# A minibinder against an Hpt domain-containing protein

The binder covers a mostly helical surface of an Hpt domain-containing protein from an unclassified Novosphingobium. Aliphatic and aromatic side chains lie there among glutamates and arginines.

Target sequence: MNTYMNSRVDNLERAALEFEGAQFAIRHILANLLSRLDRHDAEECLRELQFTGRGHGIELGDARLKGYLSELDEVKAFSGIANDHAVKQLRLVR

Starting minibinder, 71 residues: SELLVKILLASAKNKRDSAEAWKLLAELKKAVEDGSPEAMKRLEELVAEIEKLLAKMNRDRRDEAKMMAQL

Folding the sequences together gives this model.
Amino acid sequence: MNTYMNSRVDNLERAALEFEGAQFAIRHILANLLSRLDRHDAEECLRELQFTGRGHGIELGDARLKGYLSELDEVKAFSGIANDHAVKQLRLVR
Amino acid sequence: SELLVKILLASAKNKRDSAEAWKLLAELKKAVEDGSPEAMKRLEELVAEIEKLLAKMNRDRRDEAKMMAQL
């Protein structure tokens, strides 16, 4: 098969793997949020999940790990945990 | 609560869509290996279907993340 078609297949496969990593991260975050109600505990939980994901990098593979870490960053941003870069609201610069 | 149930249902839906994407990818790989005129027609249909499914999955993931932020 030509290189163009193999490249398209690889790109679609990578996207699916990144989605699986993101799904894994969502489940981890949900389980930890259910066991922790405090905001400080939520921030600690996110850091621990990042550590855990990187520790399982070989098992996940690069594409799944990338999706996993990206999803953690998005949830952190949407949760309102202090990150002056991830949320573009009036709360702002501080 | 109601929000948590919605999040869990969204997660289950996303898993089902992911399984479908992998099924279509397996069919796509077979079509690429086949290379016949019939397989080539099937191949373009599969690519379009997979692209649509991945786009839907990404939209649904963003919706799920917004719900999680409300927890």
């Amino acid at each position: 098969m030509n290189t163009y078609m193999n490249s398209r297949v690889d790109n679609l496969e990578r996207a699916a793997l990144e989605f699986e990593g993101a799904q894994f991260a969502i489940r981890h975050i949900l389980a930890n949020l259910l066991s922790r109600l405090d905001r400080h505990d939520a921030e600690e939980c996110l850091r621990e999940l990042q550590f855990t994901g990187r520790g399982h990098g070989i098992e996940l593979g690069d594409a799944r790990l990338k999706g996993y870490l990206s999803e953690l960053d998005e949830v952190k941003a949407f949760s309102g945990i202090a990150n002056d870069h991830a949320v573009k609201q009036l709360r702002l610069v501080r | 609560s109601e929000l948590l149930v919605k999040i869990l249902l969204a997660s289950a839906k996303n898993k089902r869509d992911s399984a479908e994407a992998w099924k279509l990818l397996a069919e796509l790989k077979k079509a690429v290996e086949d290379g016949s005129p019939e397989a080539m027609k099937r191949l373009e249909e599969l690519v379009a279907e997979i692209e649509k499914l991945l786009a839907k999955m990404n939209r649904d993931r963003r919706d799920e993340a917004k719900m999680m932020a409300q927890l």

All structures and binding outcomes here are computed, and none has been checked by experiment. Each variant is made from, and compared with, the best design so far, called the reference. Residues belong to the binder unless marked as the target's.

## Helix 1 and its neighbours on helix 2

Problem: What do I7V and M57Q do together?

Solution: The variant underperforms in silico, so the start remains the reference. Neither design can be placed reliably on the target, leaving no contacts to explain the difference.

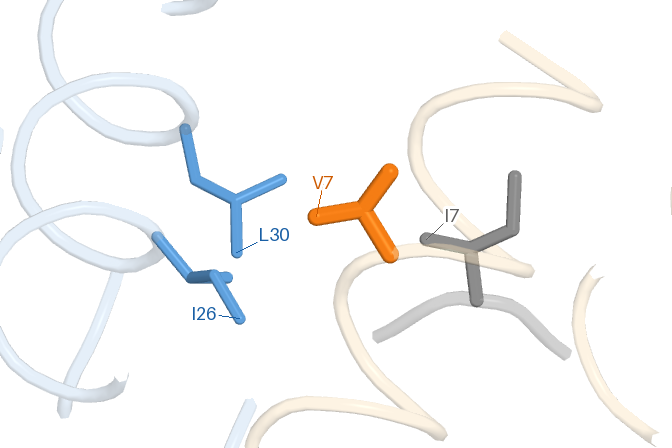
I7V near target I26 and L30, with the old binder laid onto the new pose (old side chain gray, new orange, target residues blue). Throughout, dashed lines are the polar contacts of just the one model drawn; the text follows the consensus of the predictions, so the two can differ.

Problem: How does K13Q, on helix 1, fare?

Solution: It is predicted to stabilize the complex and becomes the reference. The binder now adopts a defined pose, yet Q13 has no consistent target partner, so direct contacts do not explain the gain.

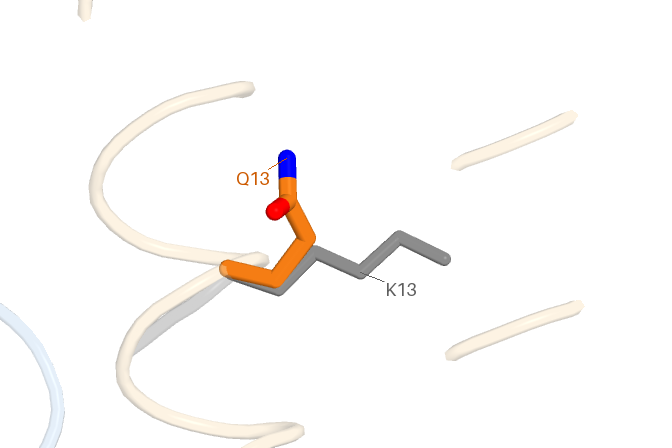
K13Q, with the old binder laid onto the new pose and no target residue close enough to draw.

Problem: What follows from L8Y?

Solution: Affinity is expected to fall sharply, and L8 stays. Leucine rests against target L49, Y68 and L72, whereas the tyrosine variant has no reliable placement. This greasy pocket may be a poor place to bury a hydroxyl.

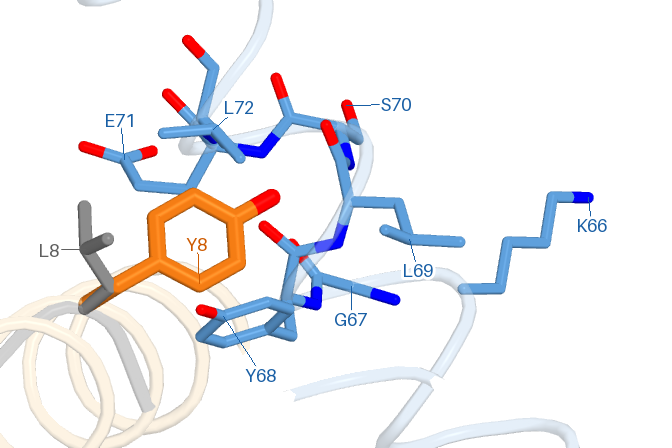
L8Y laid onto the earlier pose, near target Y68, E71 and L72.

Problem: What if R16K, K29R and M57E are combined?

Solution: The variant underperforms badly in silico and is dropped. In the reference, R16 grazes target A63 and R64, K29 touches target V9 and pairs with target E13, and M57 lies on target F19. The variant's pose is uncertain. A charge beside that aromatic ring is one possible cause.

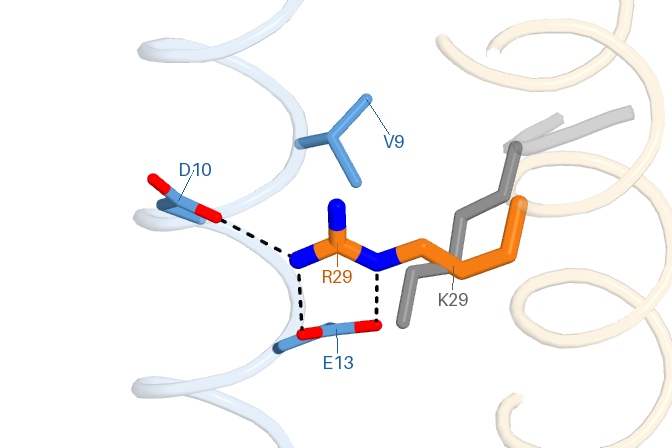
K29R near target V9, D10 and E13.

Problem: How do two aromatic substitutions, N14W and M57F, compare with the reference?

Solution: They are predicted to destabilize the complex greatly, and neither is kept. N14 and M57 both touch target F19, and N14 has a backbone hydrogen bond with target Q23. Two larger rings may crowd this spot, as no dependable pose remains.

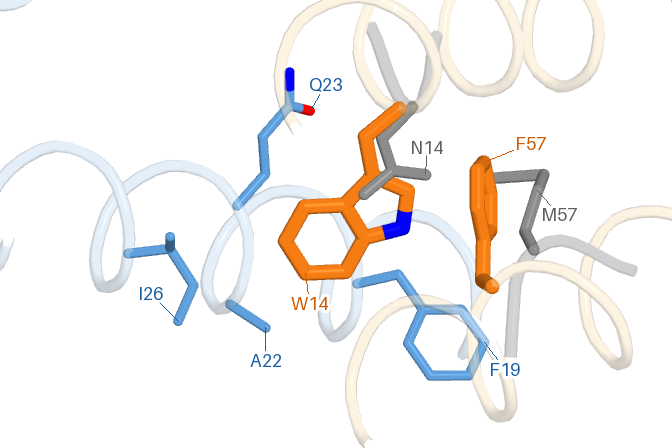
N14W and M57F near target F19, A22, Q23 and I26.

Problem: Does E2D, at the start of helix 1, matter?

Solution: Predicted affinity is essentially unchanged, and E2 stays. Glutamate only brushes target T52 and the shorter aspartate makes no lasting contact, so little seems at stake.

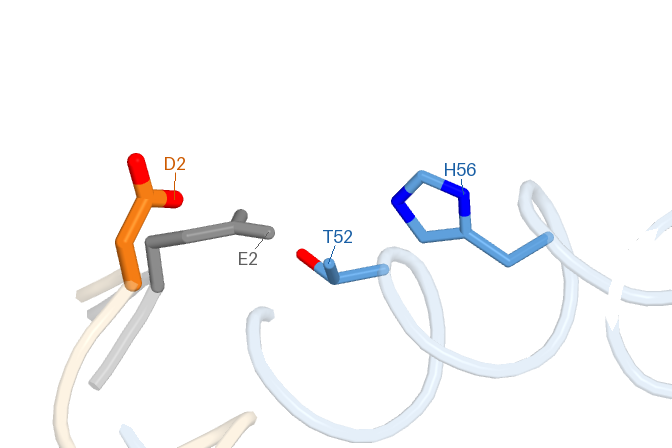
E2D near target T52 and H56.

## Around target E71 and F19

Problem: What comes of L8F with E64Q?

Solution: The pair outperforms the reference in silico and is carried forward. F8 keeps leucine's partners and also reaches target L30, E71 and V75, while position 64 stays against target I26. S11 gains a hydrogen bond to target E71, and N14 loses its bond to target Q23. Fuller packing may help, though neither substitution is tested alone.

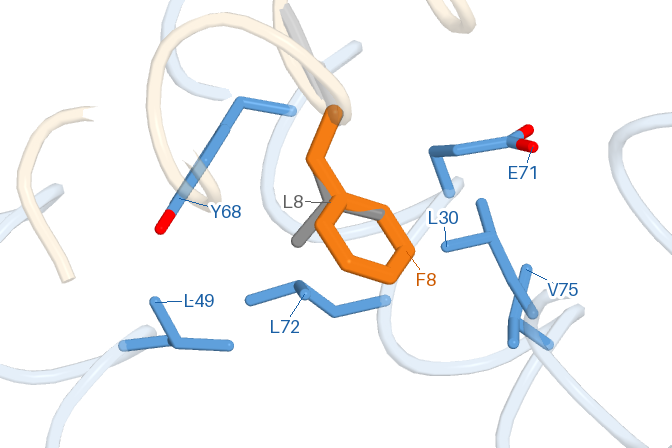
L8F among target L30, L49, Y68, E71, L72 and V75.

Problem: What is the effect of K15I with M57I?

Solution: They are expected to reduce affinity and are set aside. I15 touches target Q23 and E71 but gives up lysine's salt bridges to target E71 and E74, which may outweigh relief from the like charge of target R27. I57 still meets target F19. The S11 hydrogen bond and N14's packing against target Q23 disappear.

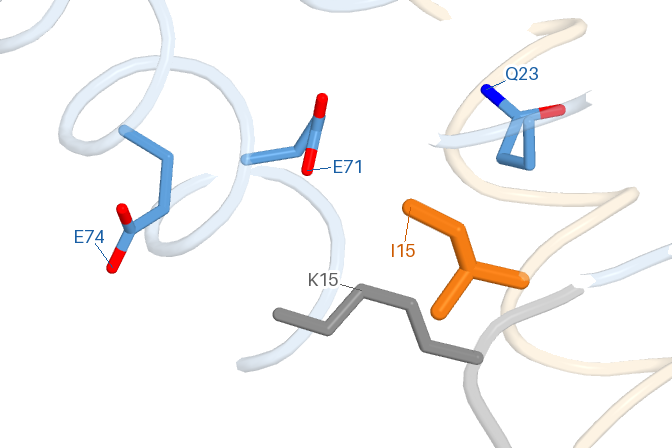
K15I near target Q23, E71 and E74.

Problem: How does helix 2 respond to E51G and M57W?

Solution: The variant underperforms in silico, so the reference stands. G51 loses glutamate's faint contact with target R8 and L12, while W57 covers target A16 as well as F19. K15 loses its bridge to target E71, and R61 and M68 leave target A22 and I26, respectively. Glycine may loosen the helix, or tryptophan may displace it.

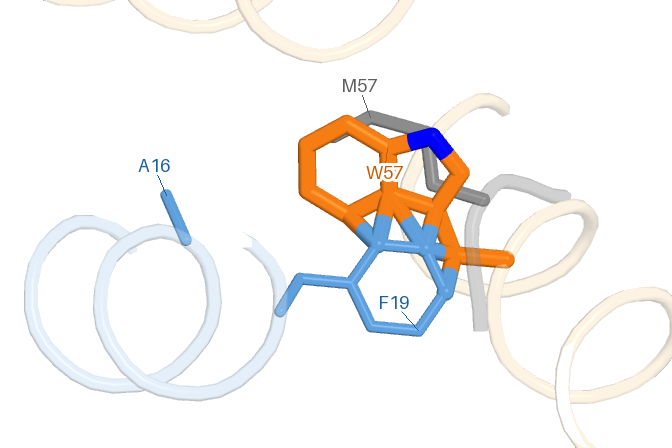
M57W near target A16 and F19.

Problem: And K15S with M57L?

Solution: This pair is predicted to destabilize the complex and is not retained. S15 hydrogen-bonds to target R27, which may not repay the lost salt bridges. L57 stays on target F19, but M68 parts from target I26.

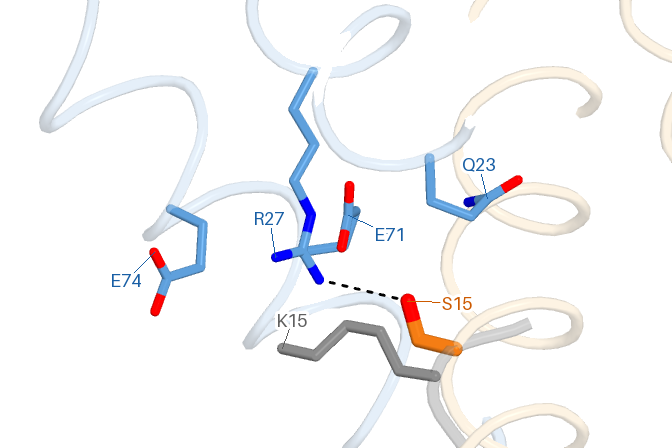
K15S near target Q23, R27, E71 and E74.

## Along the target's N-terminal helical stretch

Problem: What happens with S11Y, W22Y and L25Y?

Solution: A large drop in affinity is expected, and all three are discarded. In the reference, S11 hydrogen-bonds to target E71, W22 spans target E13, A16 and L17 while bonding to target E20, and L25 meets target L12 and E13. The variant finds no settled pose, suggesting that tyrosine fits poorly in at least one site.

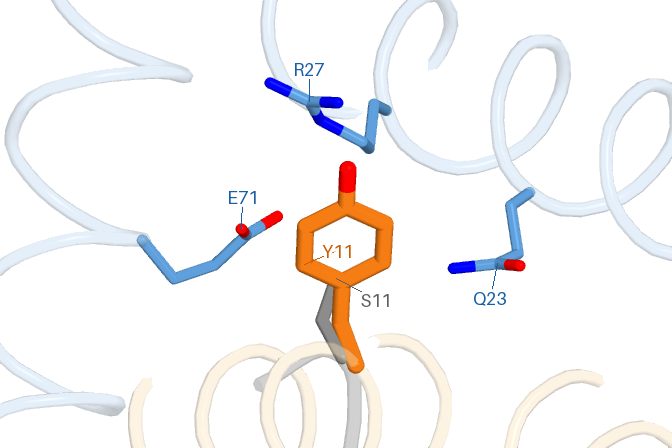
S11Y laid onto the earlier pose, near target Q23, R27 and E71.

Problem: What does the charge reversal K29D do?

Solution: It roughly matches the reference in silico, and K29 stays. Contact with target V9 is lost, and the salt bridge to target E13 becomes a meeting of like charges. L25 also leaves target E13. New contacts from L43 to target M1 and V47 to target M5 may compensate.

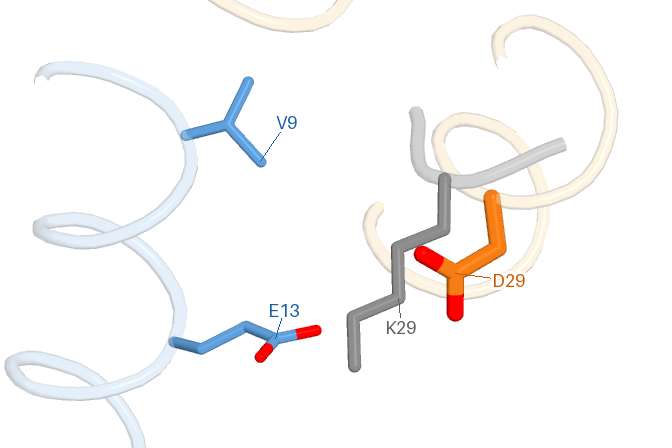
K29D near target V9 and E13.

Problem: How does R61Y, on helix 2, fare?

Solution: It is expected to enhance affinity and joins the reference. Arginine lies against target F19 and A22, whereas tyrosine covers target A22 and I26. An uncharged ring plausibly suits this nonpolar patch better. Elsewhere, V32 reaches target M5 and S11 loses its hydrogen bond.

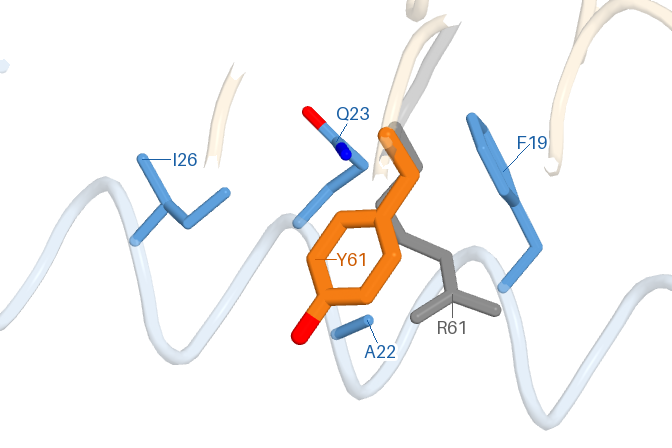
R61Y near target F19, A22, Q23 and I26.

Problem: What about a neutral side chain, K29N?

Solution: Predicted stability hardly moves, so the reference holds. A hydrogen bond to target E13 replaces lysine's salt bridge and packing, V32 shifts from target M5 to M1, and L54 leaves target A15. As with K29D, the bridge appears dispensable.

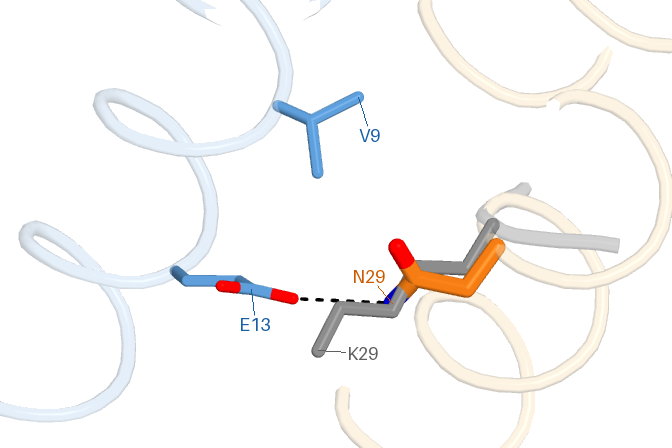
K29N near target V9 and E13.

## The nonpolar patches at target Y68 and L12

Problem: What results from V5Q and F8S?

Solution: The variant underperforms severely in silico and is dropped. V5 sits on target T52 and Y68, and F8 fills the pocket around target Y68 and L72. With both made polar, the binder has no trustworthy placement, probably because hydrophobic packing is lost.

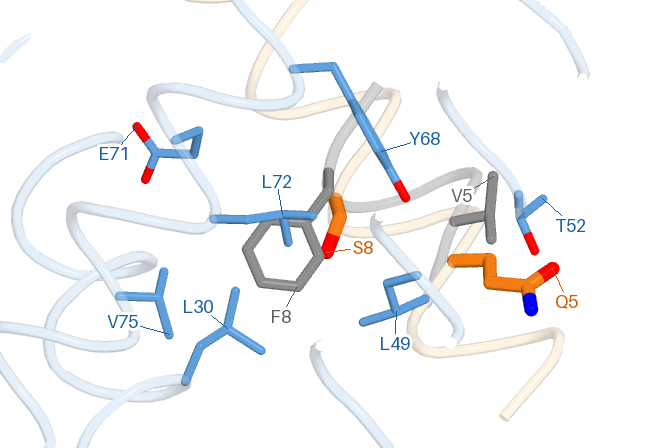
F8S and V5Q near target L30, L49, T52, Y68 and L72.

Problem: How do L25F and L54A work together?

Solution: They are expected to reduce affinity, and both leucines stay. F25 keeps the same partners, target L12 and E13, while A54 gives up target A15 and A16 and only skims target L12. Nearby contacts reshuffle, with gains such as an E51 salt bridge to target R8 and losses such as V47 against target L12. A gap at position 54 may be the cost.

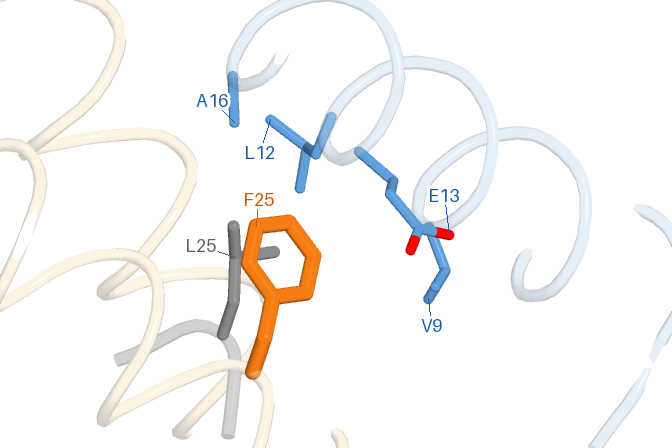
L25F near target V9, L12, E13 and A16.

Problem: What do F8L, L9F and E44D do in combination?

Solution: They are predicted to stabilize the complex and are kept. L8 returns to target L49, Y68 and L72. F9 retains target L60 and Y68 and adds target G53 and H56. D44 loses the salt bridge to target R8, which E51 takes up, and K15 loses its bridges. The broader reach of F9 may contribute, but its effect is not isolated.

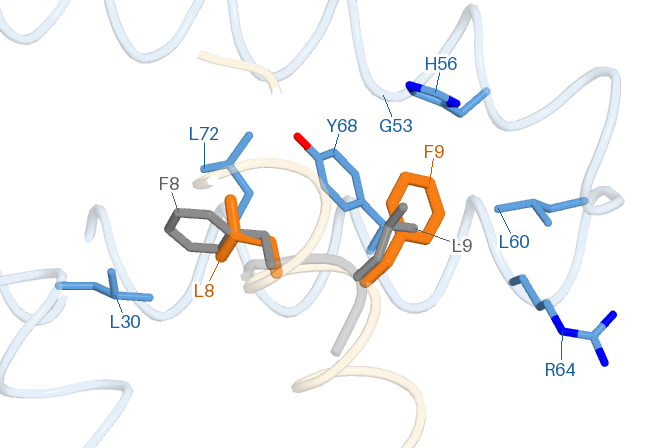
F8L and L9F near target G53, H56, L60, Y68 and L72.

## The whole interface

The best design carries L9F, K13Q, E44D, R61Y and E64Q. It far outperforms the start in silico and has a confidently modelled interface.

Its sequence: SELLVKILFASAQNKRDSAEAWKLLAELKKAVEDGSPEAMKRLDELVAEIEKLLAKMNRDYRDQAKMMAQL

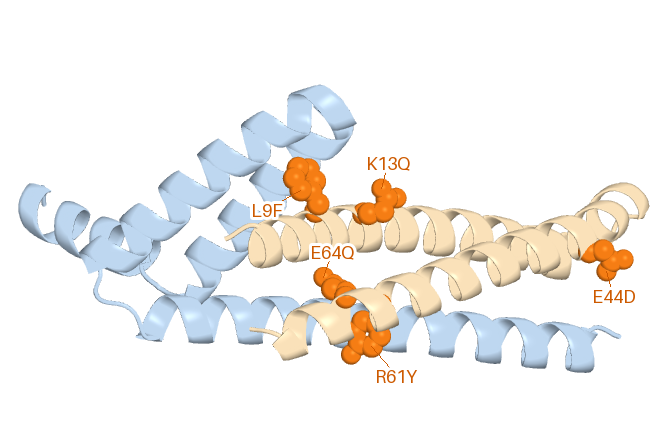
The final complex, with the target pale blue, the binder pale orange and side chains that differ from the start as orange spheres.

The predictions favor hydrophobic side chains at binder positions 5, 8 and 9, around target Y68, with leucine or phenylalanine at 8 and, in the best combination, L8 beside F9. They also favor tyrosine at 61 against target A22 and I26, and glutamine at 13 for reasons the contacts leave open.

The best model keeps W22 and L25 along target L12 to E20, M57 on target F19, and M68 on target I26, I29 and L30. Every variant replacing M57 or K15 underperforms in silico, though always alongside other substitutions, so keeping them is a cautious choice. Position 2 tolerates aspartate, and position 29 aspartate or asparagine.

The predictions disfavor tyrosine at 8, polar residues at 5 and 8 together, and the aromatic combinations tried at 14 and 57 or at 11, 22 and 25. Overall, they favor well-fitted nonpolar packing more consistently than any single salt bridge or hydrogen bond.